# Substitutions in a helical minibinder against a bacterial HPr domain

A histidine sits in a loop at the edge of the binding site on this bacterial HPr domain-containing protein. Beside it lies a largely helical, methionine-rich surface bordered by charged residues. An 84-residue minibinder was modelled against this surface.

Target sequence: MTRPSTENDYAERMVEIRHEEGLHMRPAMQFVDCANNFESQISVQKDTQIVDAKSIMQVTMLAATRGTILKCTARGRDAREAVETLAKILEEGIPPDKGQEKSKEKGPKPP

Starting binder sequence: NALERLLEEMVEELEELLEEIEARADEDDDEVEEMMNRQWRQAVRIIQKVKKADPRTRARIMKRLETILKRMMRIMRARARRRQ

All structures and effects described here were computed by structure prediction, not measured, and real binding may differ.

The binder's second and third helices covered target Met25, Met29, Ile56, Met57, Thr60 and Met61. At the margin, binder Glu33 and Arg77 formed salt bridges with target Arg26 and Asp33, respectively. Each variant was made from, and compared with, the best design up to that point, called the working design. All substitutions were in the binder.

## L65F/R77L

In the third helix, Leu65 lay against target Met57 and Arg77 paired with target Asp33. Replacing both made the modelled interface deteriorate sharply. Phe65 still met Met57 and Leu77 rested against Asp33, but the salt bridge was gone and binder Ile47 lost Met57. A poorly fitting ring or a nonpolar group beside a carboxylate could have been responsible.

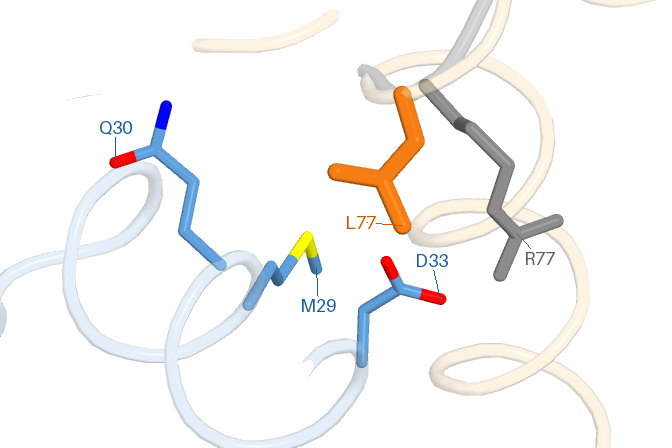
R77L is shown with target Met29, Gln30 and Asp33, with the old side chain gray, the new one orange and target residues blue. Here and below, any dashes link polar atoms that lie close in one sampled model; the text counts only contacts that most of the models share.

## L65W/R83Q

Leu65, next to target Met57, became tryptophan, while Arg83, which had no stable target contact, became glutamine. The variant ranked lower. Trp65 kept the Met57 contact and binder Met76 gained target Met25, but binder Ile47, Met72 and Met73 lost target Met57, Met29 and Val32, respectively. The indole may have disturbed the surrounding packing, although its effect was not isolated.

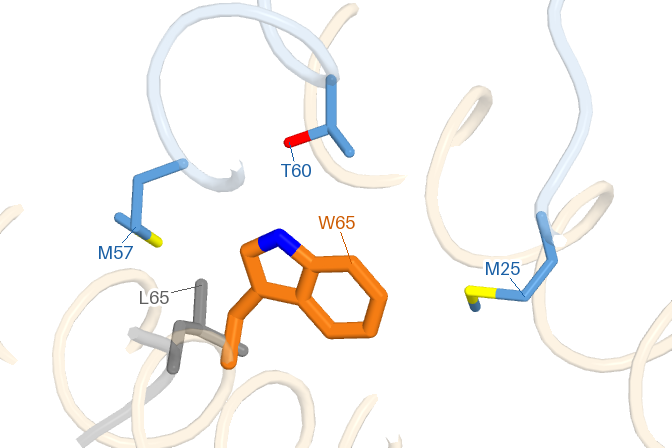
L65W is shown with target Met25, Met57 and Thr60.

## N37Y

Asn37, in the second helix, only grazed target Met25. Tyrosine here brought a large predicted loss. The complex could not be modelled reliably, and a lack of room for the ring is one possible explanation.

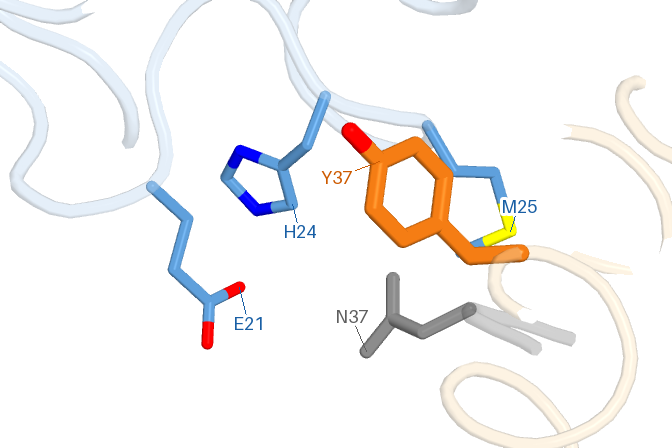
N37Y is overlaid on the earlier design's pose beside target Glu21, His24 and Met25.

## L69A

Leu69, in the third helix, contacted target Ile56, Met57 and Thr60. The alanine variant ranked far worse and yielded no dependable binding arrangement. A methyl group probably could not fill the hydrophobic space that leucine had occupied.

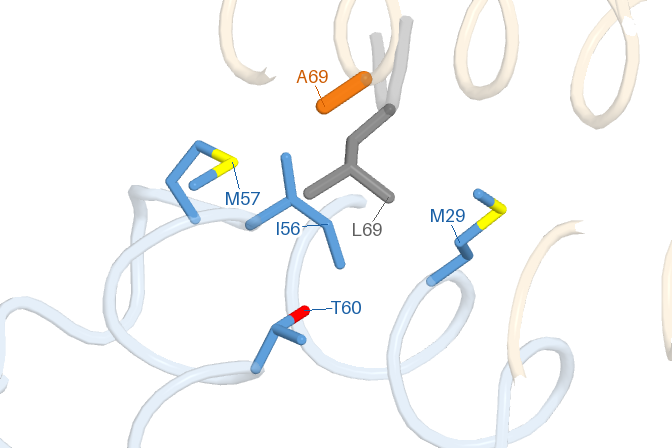
L69A is shown with target Met29, Ile56, Met57 and Thr60.

## W40F

Trp40 reached from the second helix to target His24, Met25, Ala28, Met29, Ile56 and Thr60. With phenylalanine, the modelled interface improved, and this variant became the working design. Phe40 retained these contacts except for Ile56. The smaller ring may have fitted more easily while still burying nonpolar surface.

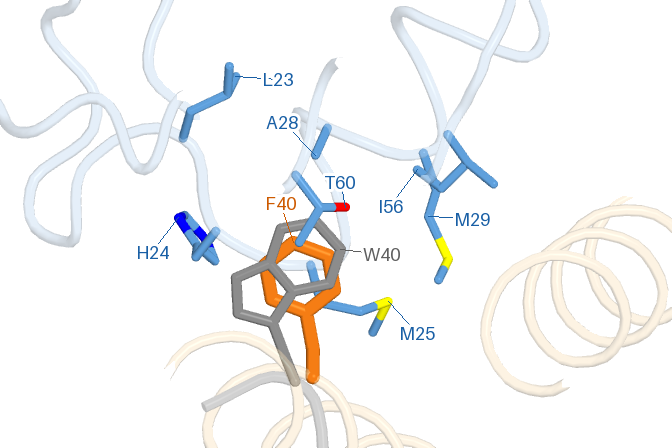
W40F is shown with target Leu23, His24, Met25, Ala28, Met29, Ile56 and Thr60.

## M76G

In the working design, Met76 of the third helix rested on target Met29. Glycine made a much poorer predicted binder. Gly76 scarcely reached Met29, which binder Met72 also lost, although binder Asn37 gained target Met25. Removing the side chain probably exposed hydrophobic surface and may have loosened the helix.

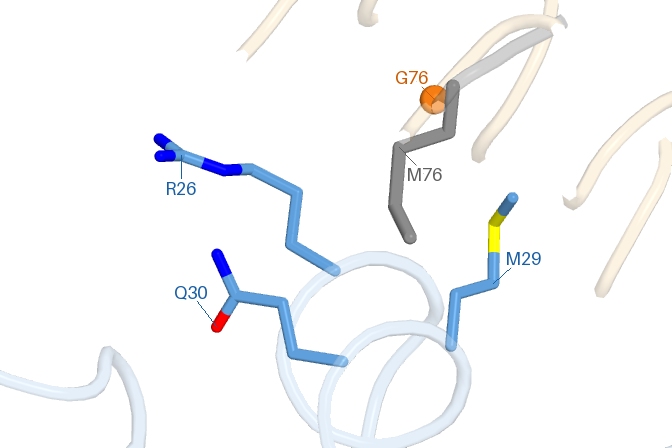
M76G is shown with target Arg26, Met29 and Gln30.

## M62V/L65E

Met62 and Leu65, in the third helix, both contacted target Met57, and Met62 also reached target Met61. The double substitution ranked far lower. Both new residues stayed against Met57, but Val62 no longer reached Met61. Placing a carboxylate against methionine was a plausible cost, though valine, which favors helices less, could also have contributed.

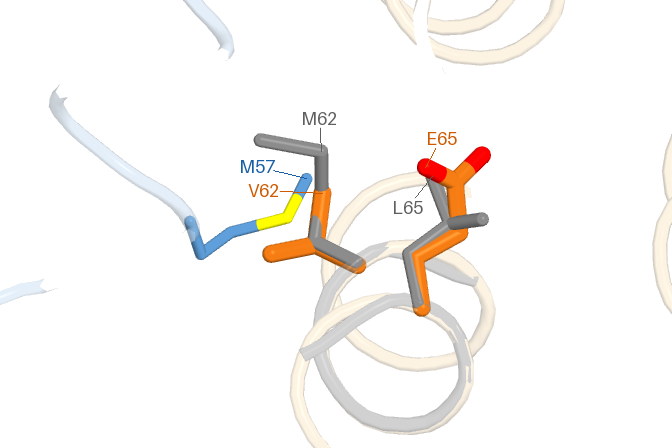
M62V/L65E is shown near target Met57, with the old binder overlaid on the new pose.

## Q48M/K70G

Gln48 in the second helix lightly touched target Ala63, as Lys70 in the third did target Ile56. Substituting both produced a predicted loss. Met48 found no stable partner, and Gly70 remained marginally in contact with Ile56. These small differences did not explain the result, though glycine may have destabilized the helix.

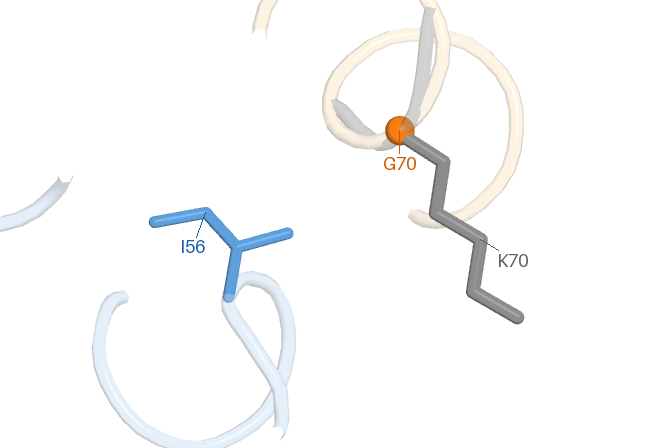
K70G is shown near target Ile56, with the old binder overlaid on the new pose.

## V44R/I47G

In the second helix, Val44 skimmed target Thr60 and Ala63, while Ile47 lay against target Met57, Thr60 and Met61. The variant ranked better and became the working design, with W40F retained.

Arg44 settled against Thr60 and Ala63 and hydrogen-bonded to the Thr60 backbone, whereas Gly47 only brushed Met57 and Met61. Binder Glu66 gained a hydrogen bond to target Ser55, and binder Asn37 gained contact with target Met25. Binder Met62 and Leu69 lost target Met61 and Thr60, respectively. Arginine's reach and the space freed by glycine may have let the helices settle differently, but neither substitution was tested alone.

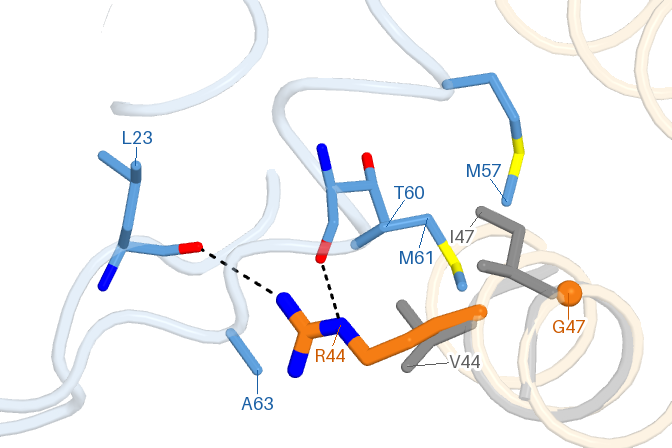
V44R/I47G is shown with target Leu23, Met57, Thr60, Met61 and Ala63, with the old binder overlaid on the new pose.

## M72L

Met72, in the third helix, contacted target Met29. Leucine left the ranking essentially unchanged and was not carried forward. Leu72 kept that contact amid small rearrangements around binder Phe40, Arg44 and Met76, suggesting that either hydrophobic side chain served here.

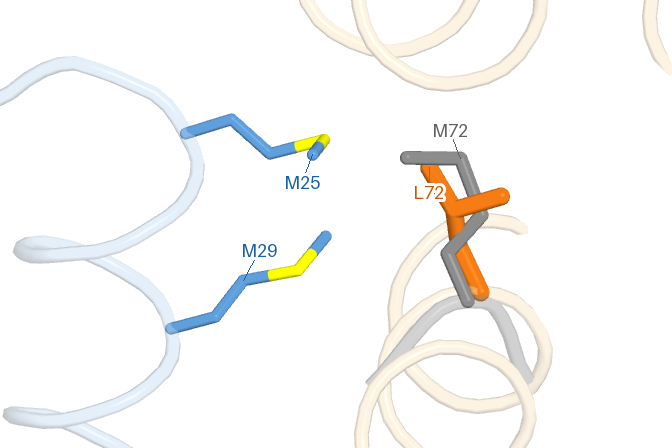
M72L is shown with target Met25 and Met29.

## N37E

Asn37 now lay against target Met25. Glutamate gave neither a clear predicted gain nor a loss, so asparagine stayed. Glu37 made only glancing contact with target His24 and Met25. This position appeared to accommodate a flexible polar side chain more readily than the tyrosine ring.

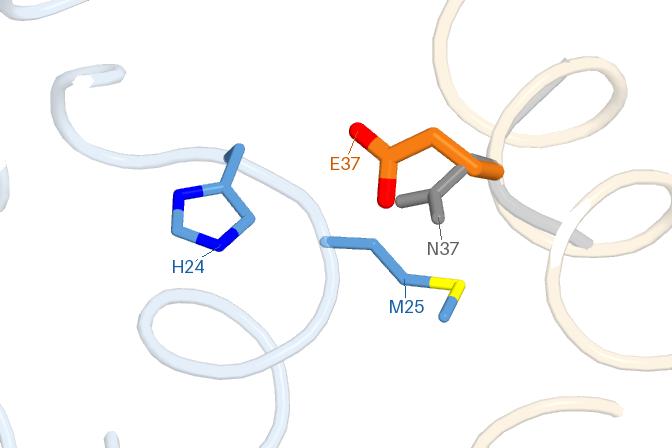
N37E is shown with target His24 and Met25, with the old binder overlaid on the new pose.

## L69F/R77L

Leu69 contacted target Ile56 and Met57, and Arg77 paired with target Asp33. On replacing both, the modelled interface deteriorated markedly. Phe69 kept only Ile56, and Leu77 touched Asp33 without a salt bridge. Binder Phe40 lost target His24 and Ala28 and gained Ile56, while binder Met62 regained target Met61. The added ring may have displaced Phe40, but R77L, present in an earlier large loss, could also have been responsible.

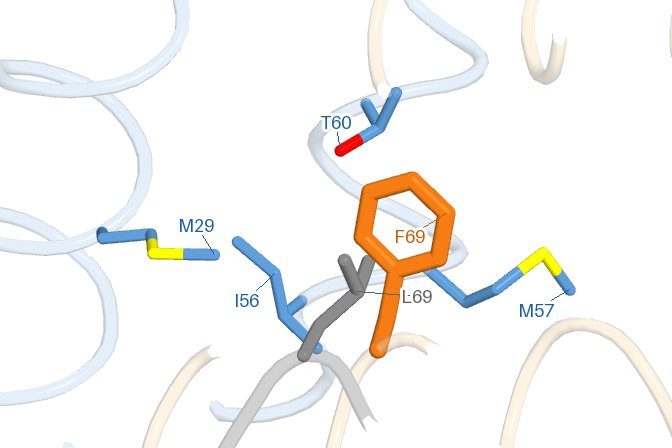
L69F is shown with target Met29, Ile56, Met57 and Thr60.

## E66W

Glu66, in the third helix, lay against target Ser55 and Met57 and hydrogen-bonded to Ser55 and the backbone of target Ile56 and Met57. The tryptophan variant ranked far lower. No reliable complex emerged, probably because the bulky indole could not replace a carboxylate accepting hydrogen bonds at the start of a target helix.

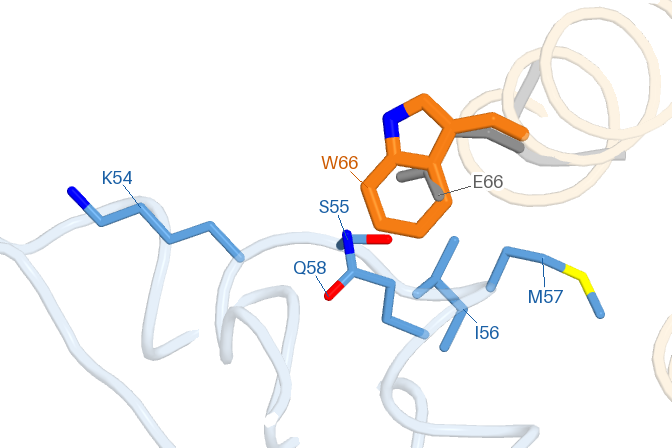
E66W is overlaid on the earlier design's pose beside target Lys54, Ser55, Ile56, Met57 and Gln58.

## R81M

Arg81, near the end of the third helix, had no persistent target contact. The methionine variant ranked about level and was not kept. Met81 likewise found no partner, consistent with a position outside the interface.

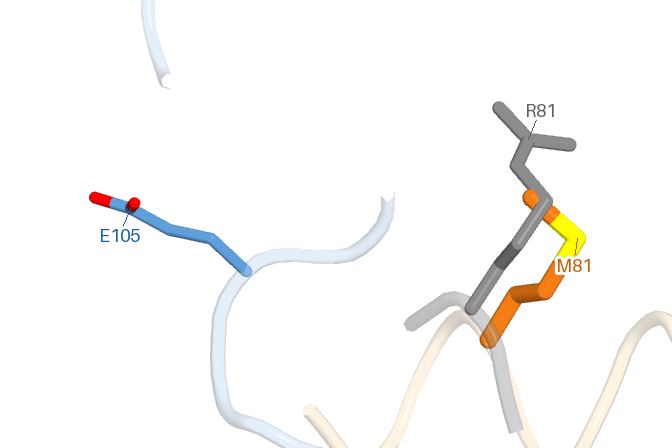
R81M is shown with target Glu105.

## E66K

Glu66, hydrogen-bonded to target Ser55 and the Ile56 and Met57 backbone, was next changed to lysine. A large predicted loss followed. Lys66 made none of those bonds and only grazed Met57, while binder Arg44 and Met76 lost packing against target Thr60 and Met25, respectively. Like tryptophan, lysine cannot accept hydrogen bonds from backbone amides through its side chain, which probably explained both losses.

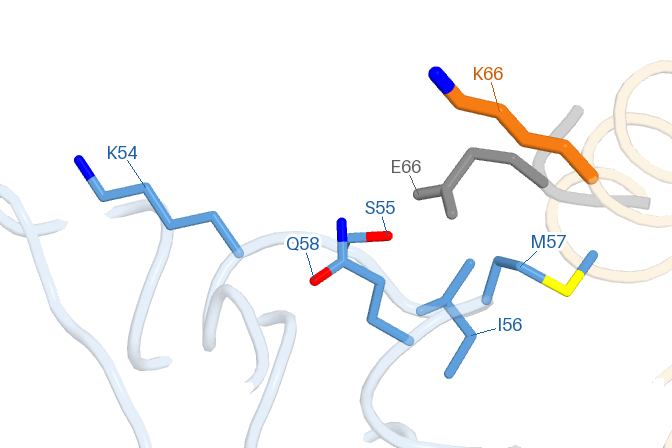
E66K is shown with target Lys54, Ser55, Ile56, Met57 and Gln58.

## M76L

Met76 now spanned target Met25, Arg26 and Met29. Leucine made a poorer predicted binder. Leu76 retained only Met29, and the hydrogen bond between binder Glu66 and target Ser55 disappeared. Together with the larger loss for glycine, this suggested that methionine's length and flexibility mattered.

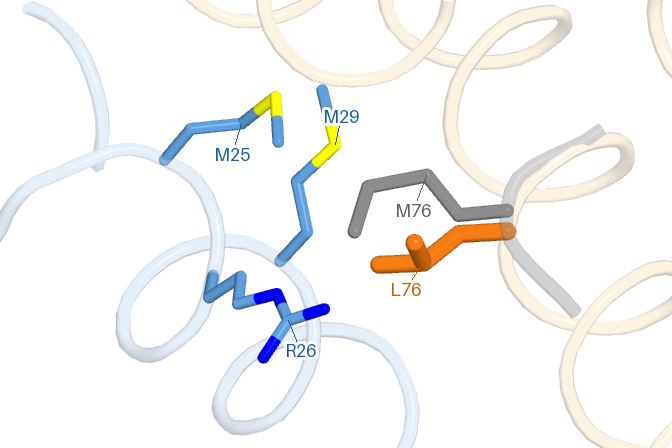
M76L is shown with target Met25, Arg26 and Met29.

## M62N

Met62 rested against target Met57. With asparagine the ranking hardly moved, and the working design was retained. Asn62 still met Met57, but the binder shifted: its Leu69 regained target Thr60, its Met76 lost target Met25, and its Glu66 lost the hydrogen bond to target Ser55. Position 62 apparently did not need to be hydrophobic, and the Ser55 bond alone seemed dispensable.

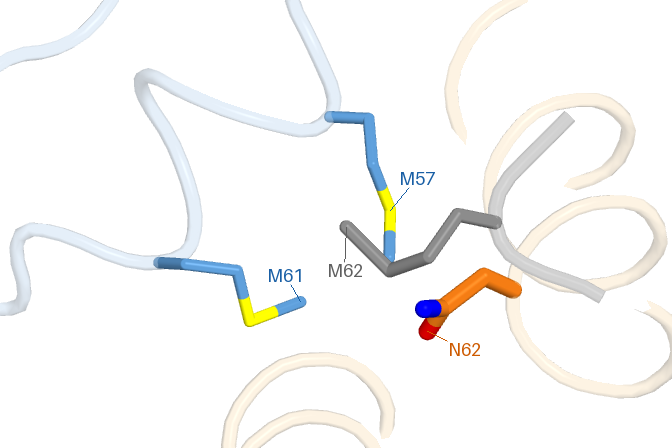
M62N is shown with target Met57 and Met61.

## F40E

Phe40 contacted target His24, Met25, Ala28, Met29 and Thr60. The glutamate variant ranked much worse and could not be placed on the target with confidence. Since both tryptophan and phenylalanine had supported an interface, losing the ring and bringing charge into this largely nonpolar site were the likely causes.

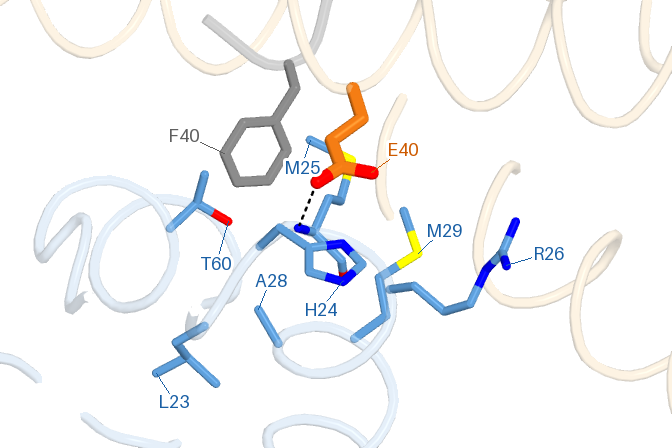
F40E is shown with target Leu23, His24, Met25, Arg26, Ala28, Met29 and Thr60.

## R77S/R81N

Arg77 formed the salt bridge with target Asp33, while Arg81 had no lasting partner. Replacing both made little predicted difference, and neither substitution was kept. Ser77 and Asn81 made no stable target contacts. The salt bridge therefore appeared dispensable, so the losses with R77L more likely arose from leucine itself or from the accompanying phenylalanines.

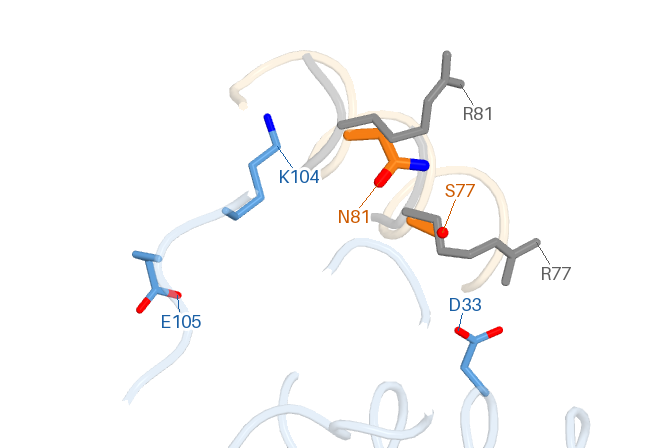
R77S/R81N is shown with target Asp33, Lys104 and Glu105.

## The final design

The best design overall carried W40F/V44R/I47G. It ranked far higher than the starting binder, and its interface was predicted with confidence.

Final binder sequence: NALERLLEEMVEELEELLEEIEARADEDDDEVEEMMNRQFRQARRIGQKVKKADPRTRARIMKRLETILKRMMRIMRARARRRQ

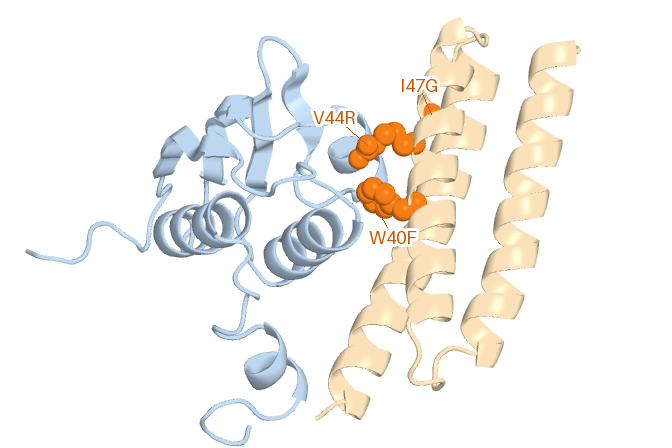
The final complex is shown with the target pale blue, the binder pale orange and side chains that differ from the start as orange spheres.

## What the target wants from a binder

The predictions favored hydrophobic side chains of well-matched size over the target's methionine-rich surface. At binder position 40, phenylalanine was preferred to tryptophan beside target His24, Met25, Ala28 and Met29. Leucine suited position 69, against target Ile56 and Met57, and methionine suited position 76, across target Met25, Arg26 and Met29. Leu65 was also best retained, although it was only replaced alongside other substitutions.

Among polar contacts, the predictions favored glutamate at position 66, accepting hydrogen bonds from the target's Ile56 and Met57 backbone. They also favored arginine at 44, reaching the target's Thr60 backbone, in combination with glycine at 47. Binder Glu33, Met36 and Met73 contacted the target but were not tested. Asn62, Leu72, Glu37 and Ser77 with Asn81 were tolerated without predicted benefit.

The modelled results argued against charge at binder position 40, alanine at 69, glycine or leucine at 76, tryptophan or lysine at 66, and tyrosine at 37. With less certainty, they also disfavored aromatic rings at 65 and 69, glutamate at 65, leucine at 77 and the Q48M/K70G pair.